# Side-chain changes in a minibinder against an actinomycete ester cyclase

The starting design is a 94-residue minibinder that rests its third and fourth helices against an ester cyclase from Actinomycetes.

Target sequence: MTNPSQHIIEVVRAFYEPFRTGDTSIYDRILAADWLDIPLAPGQQQGPAGMAAQIALFRHAMPDYDVKHEDLVAGGDRVAVRNTVSGTHQGAFMGHEPTGRRIEMRTMDIHQVRDNKIITTWHLEDFAGLMAQLGAPAAAPTPGAWA

Starting binder: SEIARNDKVVDDYVREVTALLRAGDKEGFKKKAKELNDFVAKNKVSDDAKVVTIAINKLVEGLPYYAYSLMKSLAKKTGNPVFADLASAFKGLL

In silico complex, binder last:
Amino acid sequence: MTNPSQHIIEVVRAFYEPFRTGDTSIYDRILAADWLDIPLAPGQQQGPAGMAAQIALFRHAMPDYDVKHEDLVAGGDRVAVRNTVSGTHQGAFMGHEPTGRRIEMRTMDIHQVRDNKIITTWHLEDFAGLMAQLGAPAAAPTPGAWA
Amino acid sequence: SEIARNDKVVDDYVREVTALLRAGDKEGFKKKAKELNDFVAKNKVSDDAKVVTIAINKLVEGLPYYAYSLMKSLAKKTGNPVFADLASAFKGLL
């Protein structure tokens, strides 16, 4: 059985390794030179340098940042990924002082892959759910299940 | 190393923006912030250097509480006196 989708799934899985490790060197291999990240955070540059800065920011907030892929769905030249991001809030993030709390953030991304490189990433993060956790009392329940 | 040399340049930029901020030189601060962003975009720097650059950008964007909270936590994490001095300058704006 031949599955061309296996190659683009492998490329897309690799996209998330720098979030876990802090090492963005893989982006030279898996992101197209004209890769588009949609949307950009305010002040974020397009491309690997802009992504590296965002990763540094997230890992400052959560040095133990981890990503669990809940679903990976390939179709044509695209892979959709449904993720749970988790970590311990140990650095300032989005105006919140570190709380020391275990937090989770849900994300959905679509990556378009061409010639074994990602050329476009569309992404959404449940920042509202994250911000609710950062502002909640310490005993507040975690977000509802979505897995 | 290359990152260590470049991080010294970033520290110099941070000293300069701190001085400009304390002098009330808003246009000088914005110009130096742009120069720092250009440097970080073109050179390998530490993750901490990337975070301080983001914090400076948050002040340029009119988000002084976010800028301060980020510098405060970064200065505490790193123990870098240059970052601590900028955090102090940001605090003075609140």

On binder helix 3, Asp47, Lys50, Val51 and Ile54 cover a mostly nonpolar helical patch made of target Ala52, Ala53, Ala56, Leu57 and His60. On helix 4, Tyr66, Leu70, Ser73 and Leu74 span that patch and the target loop carrying Gly91, Ala92, Met94 and Gly95. All structures and outcomes here come from a structural model, so they are plausible but untested predictions.

Each step mutates the template, meaning the best design so far.

## Threonine in place of Val51

This mutation comes out far behind in the prediction. Val51, on binder helix 3, sits against target Ala56 and His60, whereas the variant cannot be placed reliably. Threonine has nearly the same shape, so the likely cost is a hydroxyl on a largely nonpolar surface.

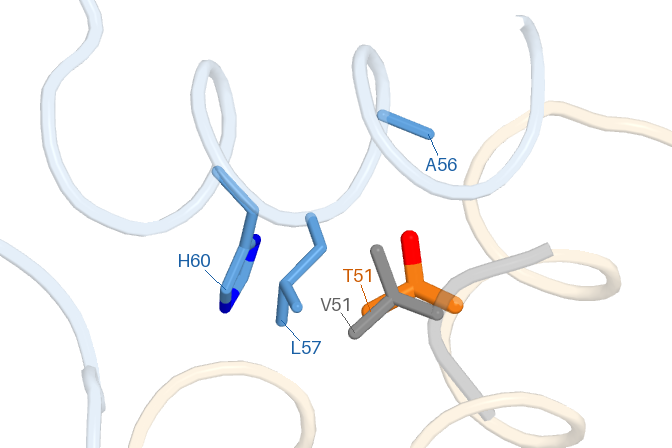
Threonine (orange) in place of Val51 (gray), with target Ala56, Leu57 and His60 in blue. The close-ups each come from a single predicted structure, whose polar contacts are dashed; a bond that most other predictions lack is treated as absent in the text.

## Histidine in place of Lys72

The calculation strongly disfavors histidine here. Lys72, on binder helix 4, only grazes target Glu97, yet the variant has no dependable binding geometry. A shorter, mostly neutral side chain may forfeit an attraction to that carboxylate.

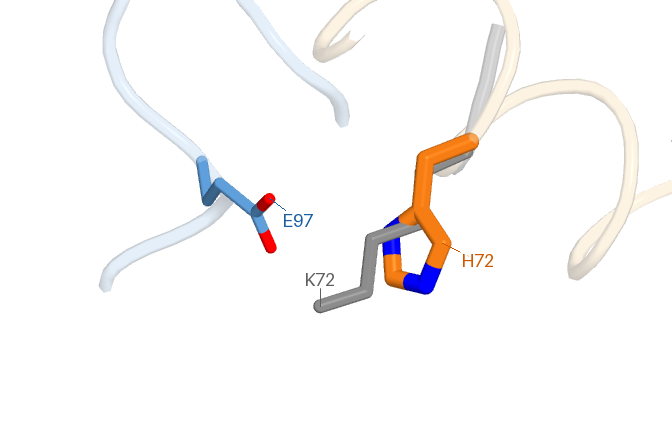
Histidine in place of Lys72, near target Glu97.

## Threonine in place of Ser69

Threonine comes out far ahead in the prediction and joins the template. Ser69, on binder helix 4, just brushes target Ala92, Gly95 and Glu97, while Thr69 settles against the latter two. The added methyl group probably fills a small gap beside the loop.

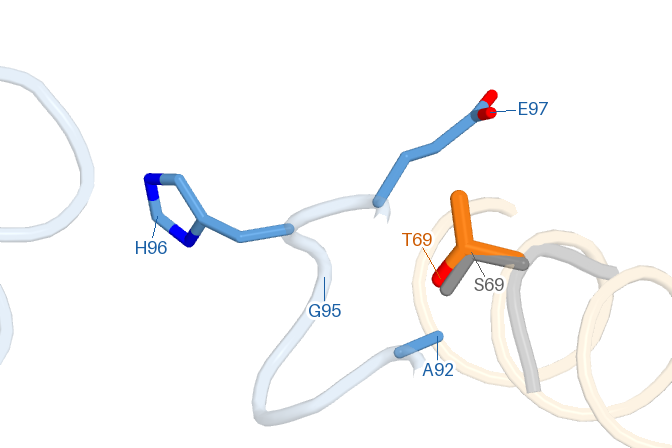
Threonine in place of Ser69, with target Ala92, Gly95, His96 and Glu97.

## Glutamine in place of Thr69

By the model, this variant is much less likely to bind, so Thr69 stays. Glutamine keeps threonine's partners and adds hydrogen bonds to the backbone of target Gly95 and His96. Its neighbors shift, though: binder Leu70 trades target Leu57 for Ala92, binder Tyr65 leaves target Gly95, and binder Tyr66 gains a backbone hydrogen bond with target Met94. The longer side chain may disturb the packing more than the new bonds can repay.

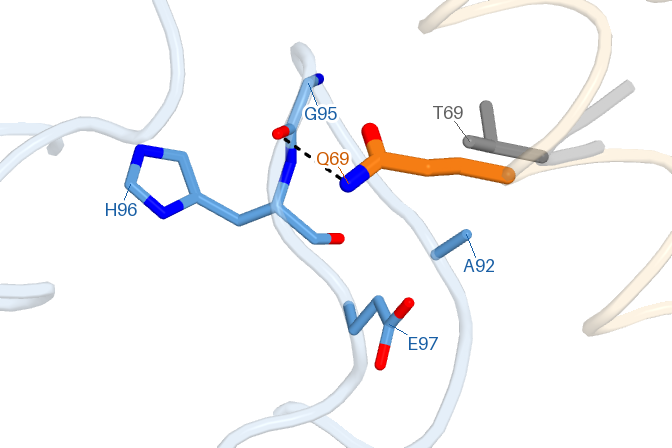
Glutamine in place of Thr69, with target Ala92, Gly95, His96 and Glu97.

## Tyrosines in place of Ile54 and Thr69

The pair falls far behind in the prediction. In the template, Ile54 lies on target Ala53 and Leu57, and Thr69 on target Gly95 and Glu97. The variant sits differently: Tyr54 hydrogen-bonds to the backbone of target Ala132 and Ala136, and Tyr69 meets target Pro143. The original site may lack room for the rings, though neither can be blamed alone.

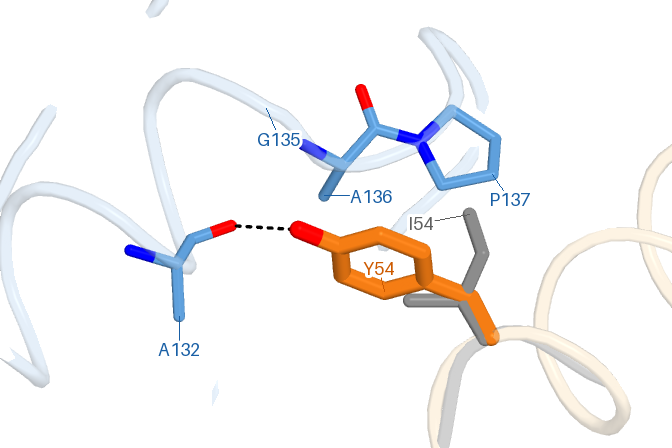
Tyrosine in place of Ile54, with the old binder laid onto the new pose near target Ala132, Gly135, Ala136 and Pro137.

## Phenylalanine in place of Leu74

Phenylalanine is heavily disfavored by the calculation. Leu74, on binder helix 4, leans on target His60, and the variant finds no convincing placement. A larger, rigid ring may not fit where leucine does.

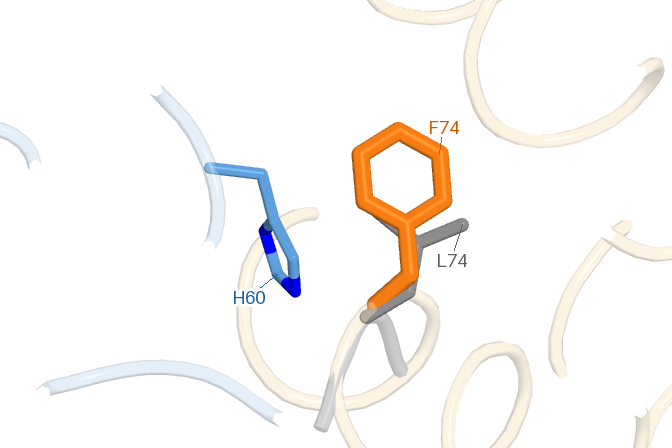
Phenylalanine in place of Leu74, beside target His60.

## Isoleucine in place of Tyr66

The model makes binding much less likely with this helix 4 mutation. Both side chains touch target Met94, so the contacts do not explain the loss. Perhaps a flat ring covers methionine better than a short, branched chain.

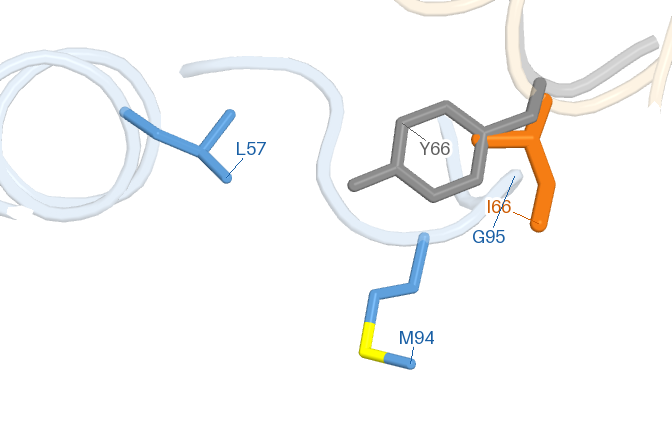
Isoleucine in place of Tyr66, with target Leu57, Met94 and Gly95.

## Glutamate in place of Asp11

This step comes out about level in the prediction, and the template keeps Asp11. Neither side chain makes a lasting target contact from binder helix 1, and the charge is unchanged.

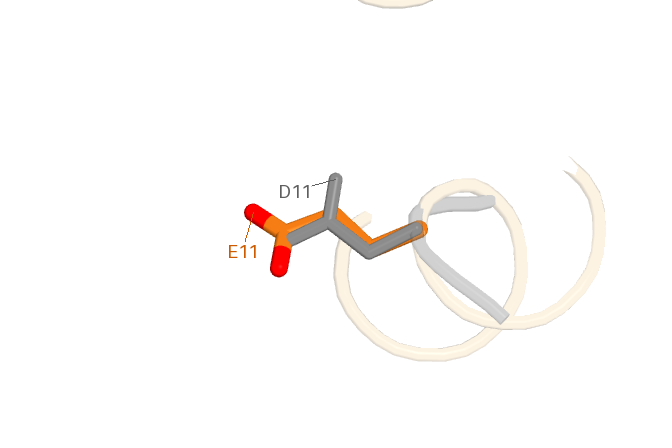
Glutamate in place of Asp11, with no target residue close enough to draw.

## Arginine in place of Ile54 and isoleucine in place of Leu70

Together these mutations are strongly disfavored by the calculation. Binder Ile54 and Leu70 converge on target Leu57, with Ile54 also covering target Ala53, and the variant's position is uncertain. A charge in this hydrophobic cluster could be responsible, as could the altered branching at position 70.

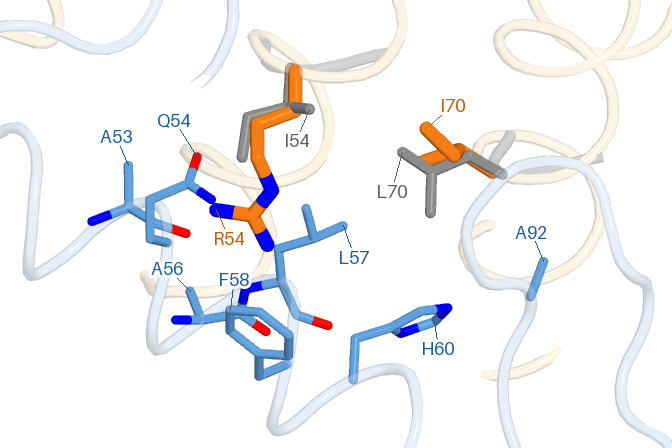
Arginine in place of Ile54 and isoleucine in place of Leu70, laid onto the template's pose near target Ala53, Leu57 and Ala92.

## Arginine in place of Tyr65

By the model, arginine leaves binding about as likely as before, and Tyr65 is retained. The tyrosine, on binder helix 4, rests on target Gly95, while arginine finds no consistent partner. That contact appears to contribute little.

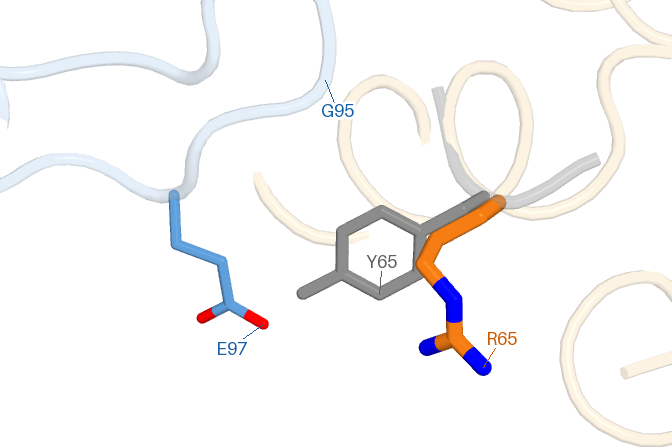
Arginine in place of Tyr65, with target Gly95 and Glu97.

## Tyrosine in place of Lys72

The prediction puts tyrosine far behind. In the current template, Lys72 forms a salt bridge with target Glu97, and the variant cannot be positioned with confidence. As with histidine, losing the positive charge is a plausible cause.

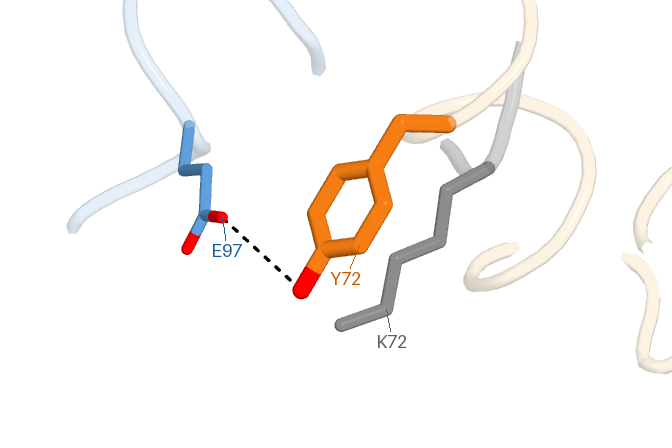
Tyrosine in place of Lys72, near target Glu97.

## Alanine in place of Leu21 and aspartate in place of Glu61

The calculation favors this pair, and both enter the template. Position 21, on binder helix 1, has no persistent target contact either way. On helix 3, Glu61 only skims target Pro42 and Gly43, whereas the shorter Asp61 hydrogen-bonds to the Gly43 backbone.

Binder Asn37, Val51 and Ile54 also pick up target Gln45, Leu57 and Gly43, respectively, while binder Lys50, Val51 and Thr69 let go of target Ala52, His60 and Gly95. The new hydrogen bond is a tempting explanation, but the two mutations' effects cannot be separated.

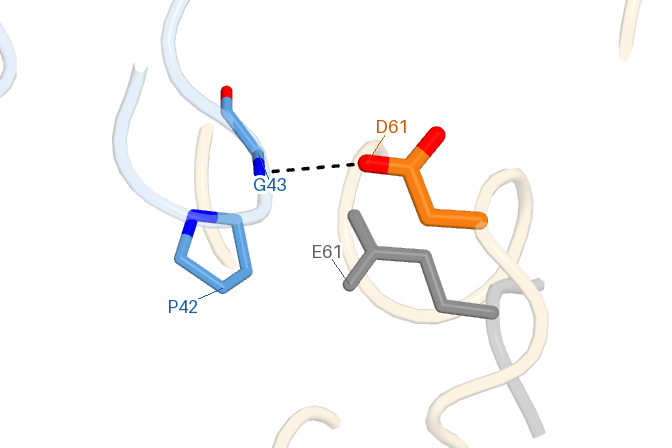
Aspartate in place of Glu61, with target Pro42 and Gly43.

## Tryptophan in place of Lys50 and valine in place of Leu63

This combination is far less likely to bind, by the model. Lys50, on binder helix 3, lies across target Ala53 and Ala56, and Leu63, in a binder loop, touches target Pro42. No reliable arrangement emerges for the variant. Tryptophan may crowd the target helix, valine may fall short of the proline, or both.

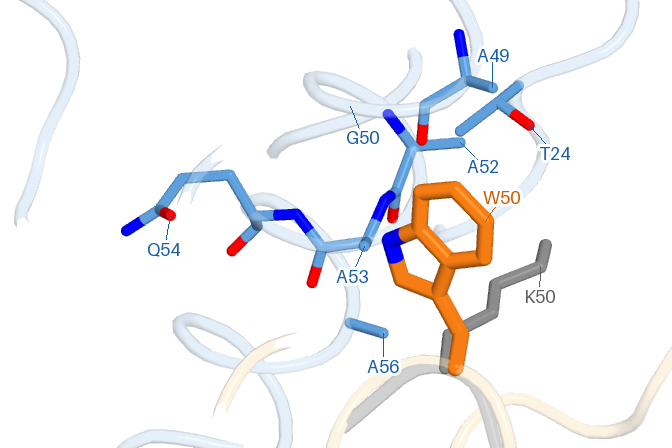
Tryptophan in place of Lys50, laid onto the template's pose near target Ala49, Ala52, Ala53 and Ala56.

## Leucine in place of Lys77

Leucine trails far behind in the prediction. Lys77, on binder helix 4, lies against target His60, and the variant's placement is unresolved. Lysine may suit this spot because it offers a flexible hydrocarbon stem while keeping its charged tip in water.

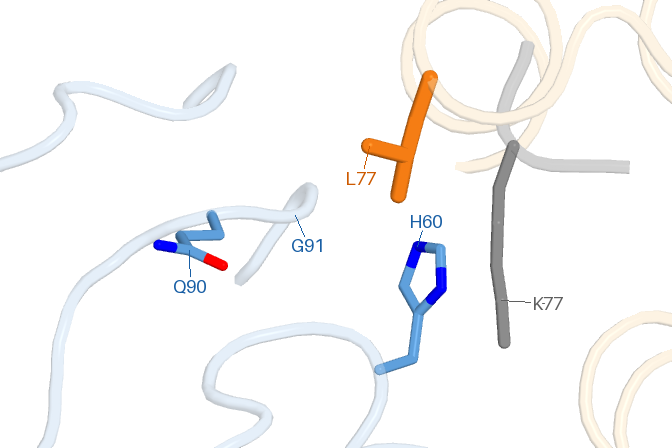
Leucine in place of Lys77, laid onto the template's pose near target His60, Gln90 and Gly91.

## Tyrosine in place of Lys58

Tyrosine is favored by the calculation and is carried forward. Lys58, on binder helix 3, hydrogen-bonds to the backbone of target Pro42, while Tyr58 lies against both Pro42 and Gly43. Aromatic rings often pair well with proline and exposed glycine backbone, which may explain the gain.

Elsewhere, binder Thr69 and Ser73 gain contact with target Glu97 and Gly91. Binder Val51 and Ile54 release target Leu57 and Gly43, and binder Tyr65 loses a backbone hydrogen bond to target Gly95.

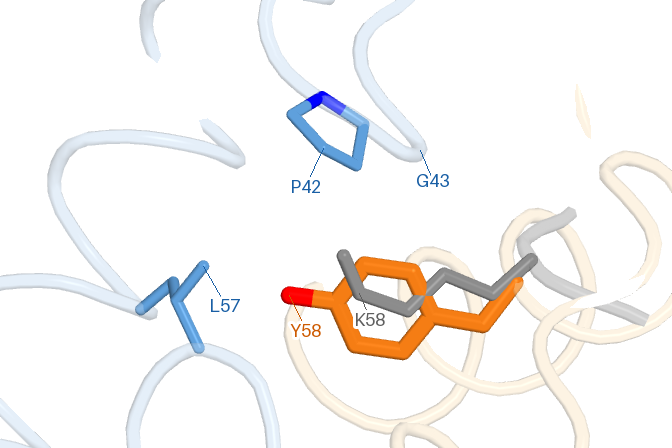
Tyrosine in place of Lys58, with target Pro42, Gly43 and Leu57.

## What the predictions favor for this target

The best design of the series carries Ala21, Tyr58, Asp61 and Thr69. It comes out far ahead of the start, with a confidently predicted interface.

Final binder: SEIARNDKVVDDYVREVTALARAGDKEGFKKKAKELNDFVAKNKVSDDAKVVTIAINYLVDGLPYYAYTLMKSLAKKTGNPVFADLASAFKGLL

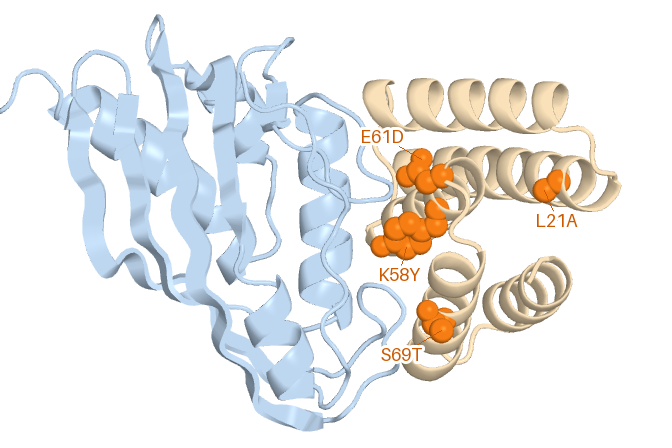
The final complex, with the target in pale blue, the binder in pale orange and side chains that differ from the start as orange spheres.

Against the target helix bearing Ala53, Ala56, Leu57 and His60, the predictions favor moderately sized aliphatic side chains: binder Val51 and Leu74, alongside Ile54 and Leu70, which are varied only in pairs. Binder Asp47, Lys50 and Lys77 flank this core, and Ser73, never varied, hydrogen-bonds to target His60 and the Ala92 backbone.

Along the target loop from Met94 to Glu97, they favor an aromatic ring at binder position 66, a compact threonine at 69 and a positive charge at 72. At target Pro42 and Gly43, they favor tyrosine at binder position 58, with Asp61 supported only in combination with Ala21. Binder positions 11 and 65 tolerate the changes tried.

By the model, the things to avoid are added polarity or bulk in the core, long side chains at binder position 69, losing the ring at 66, and neutral replacements for Lys72 or Lys77.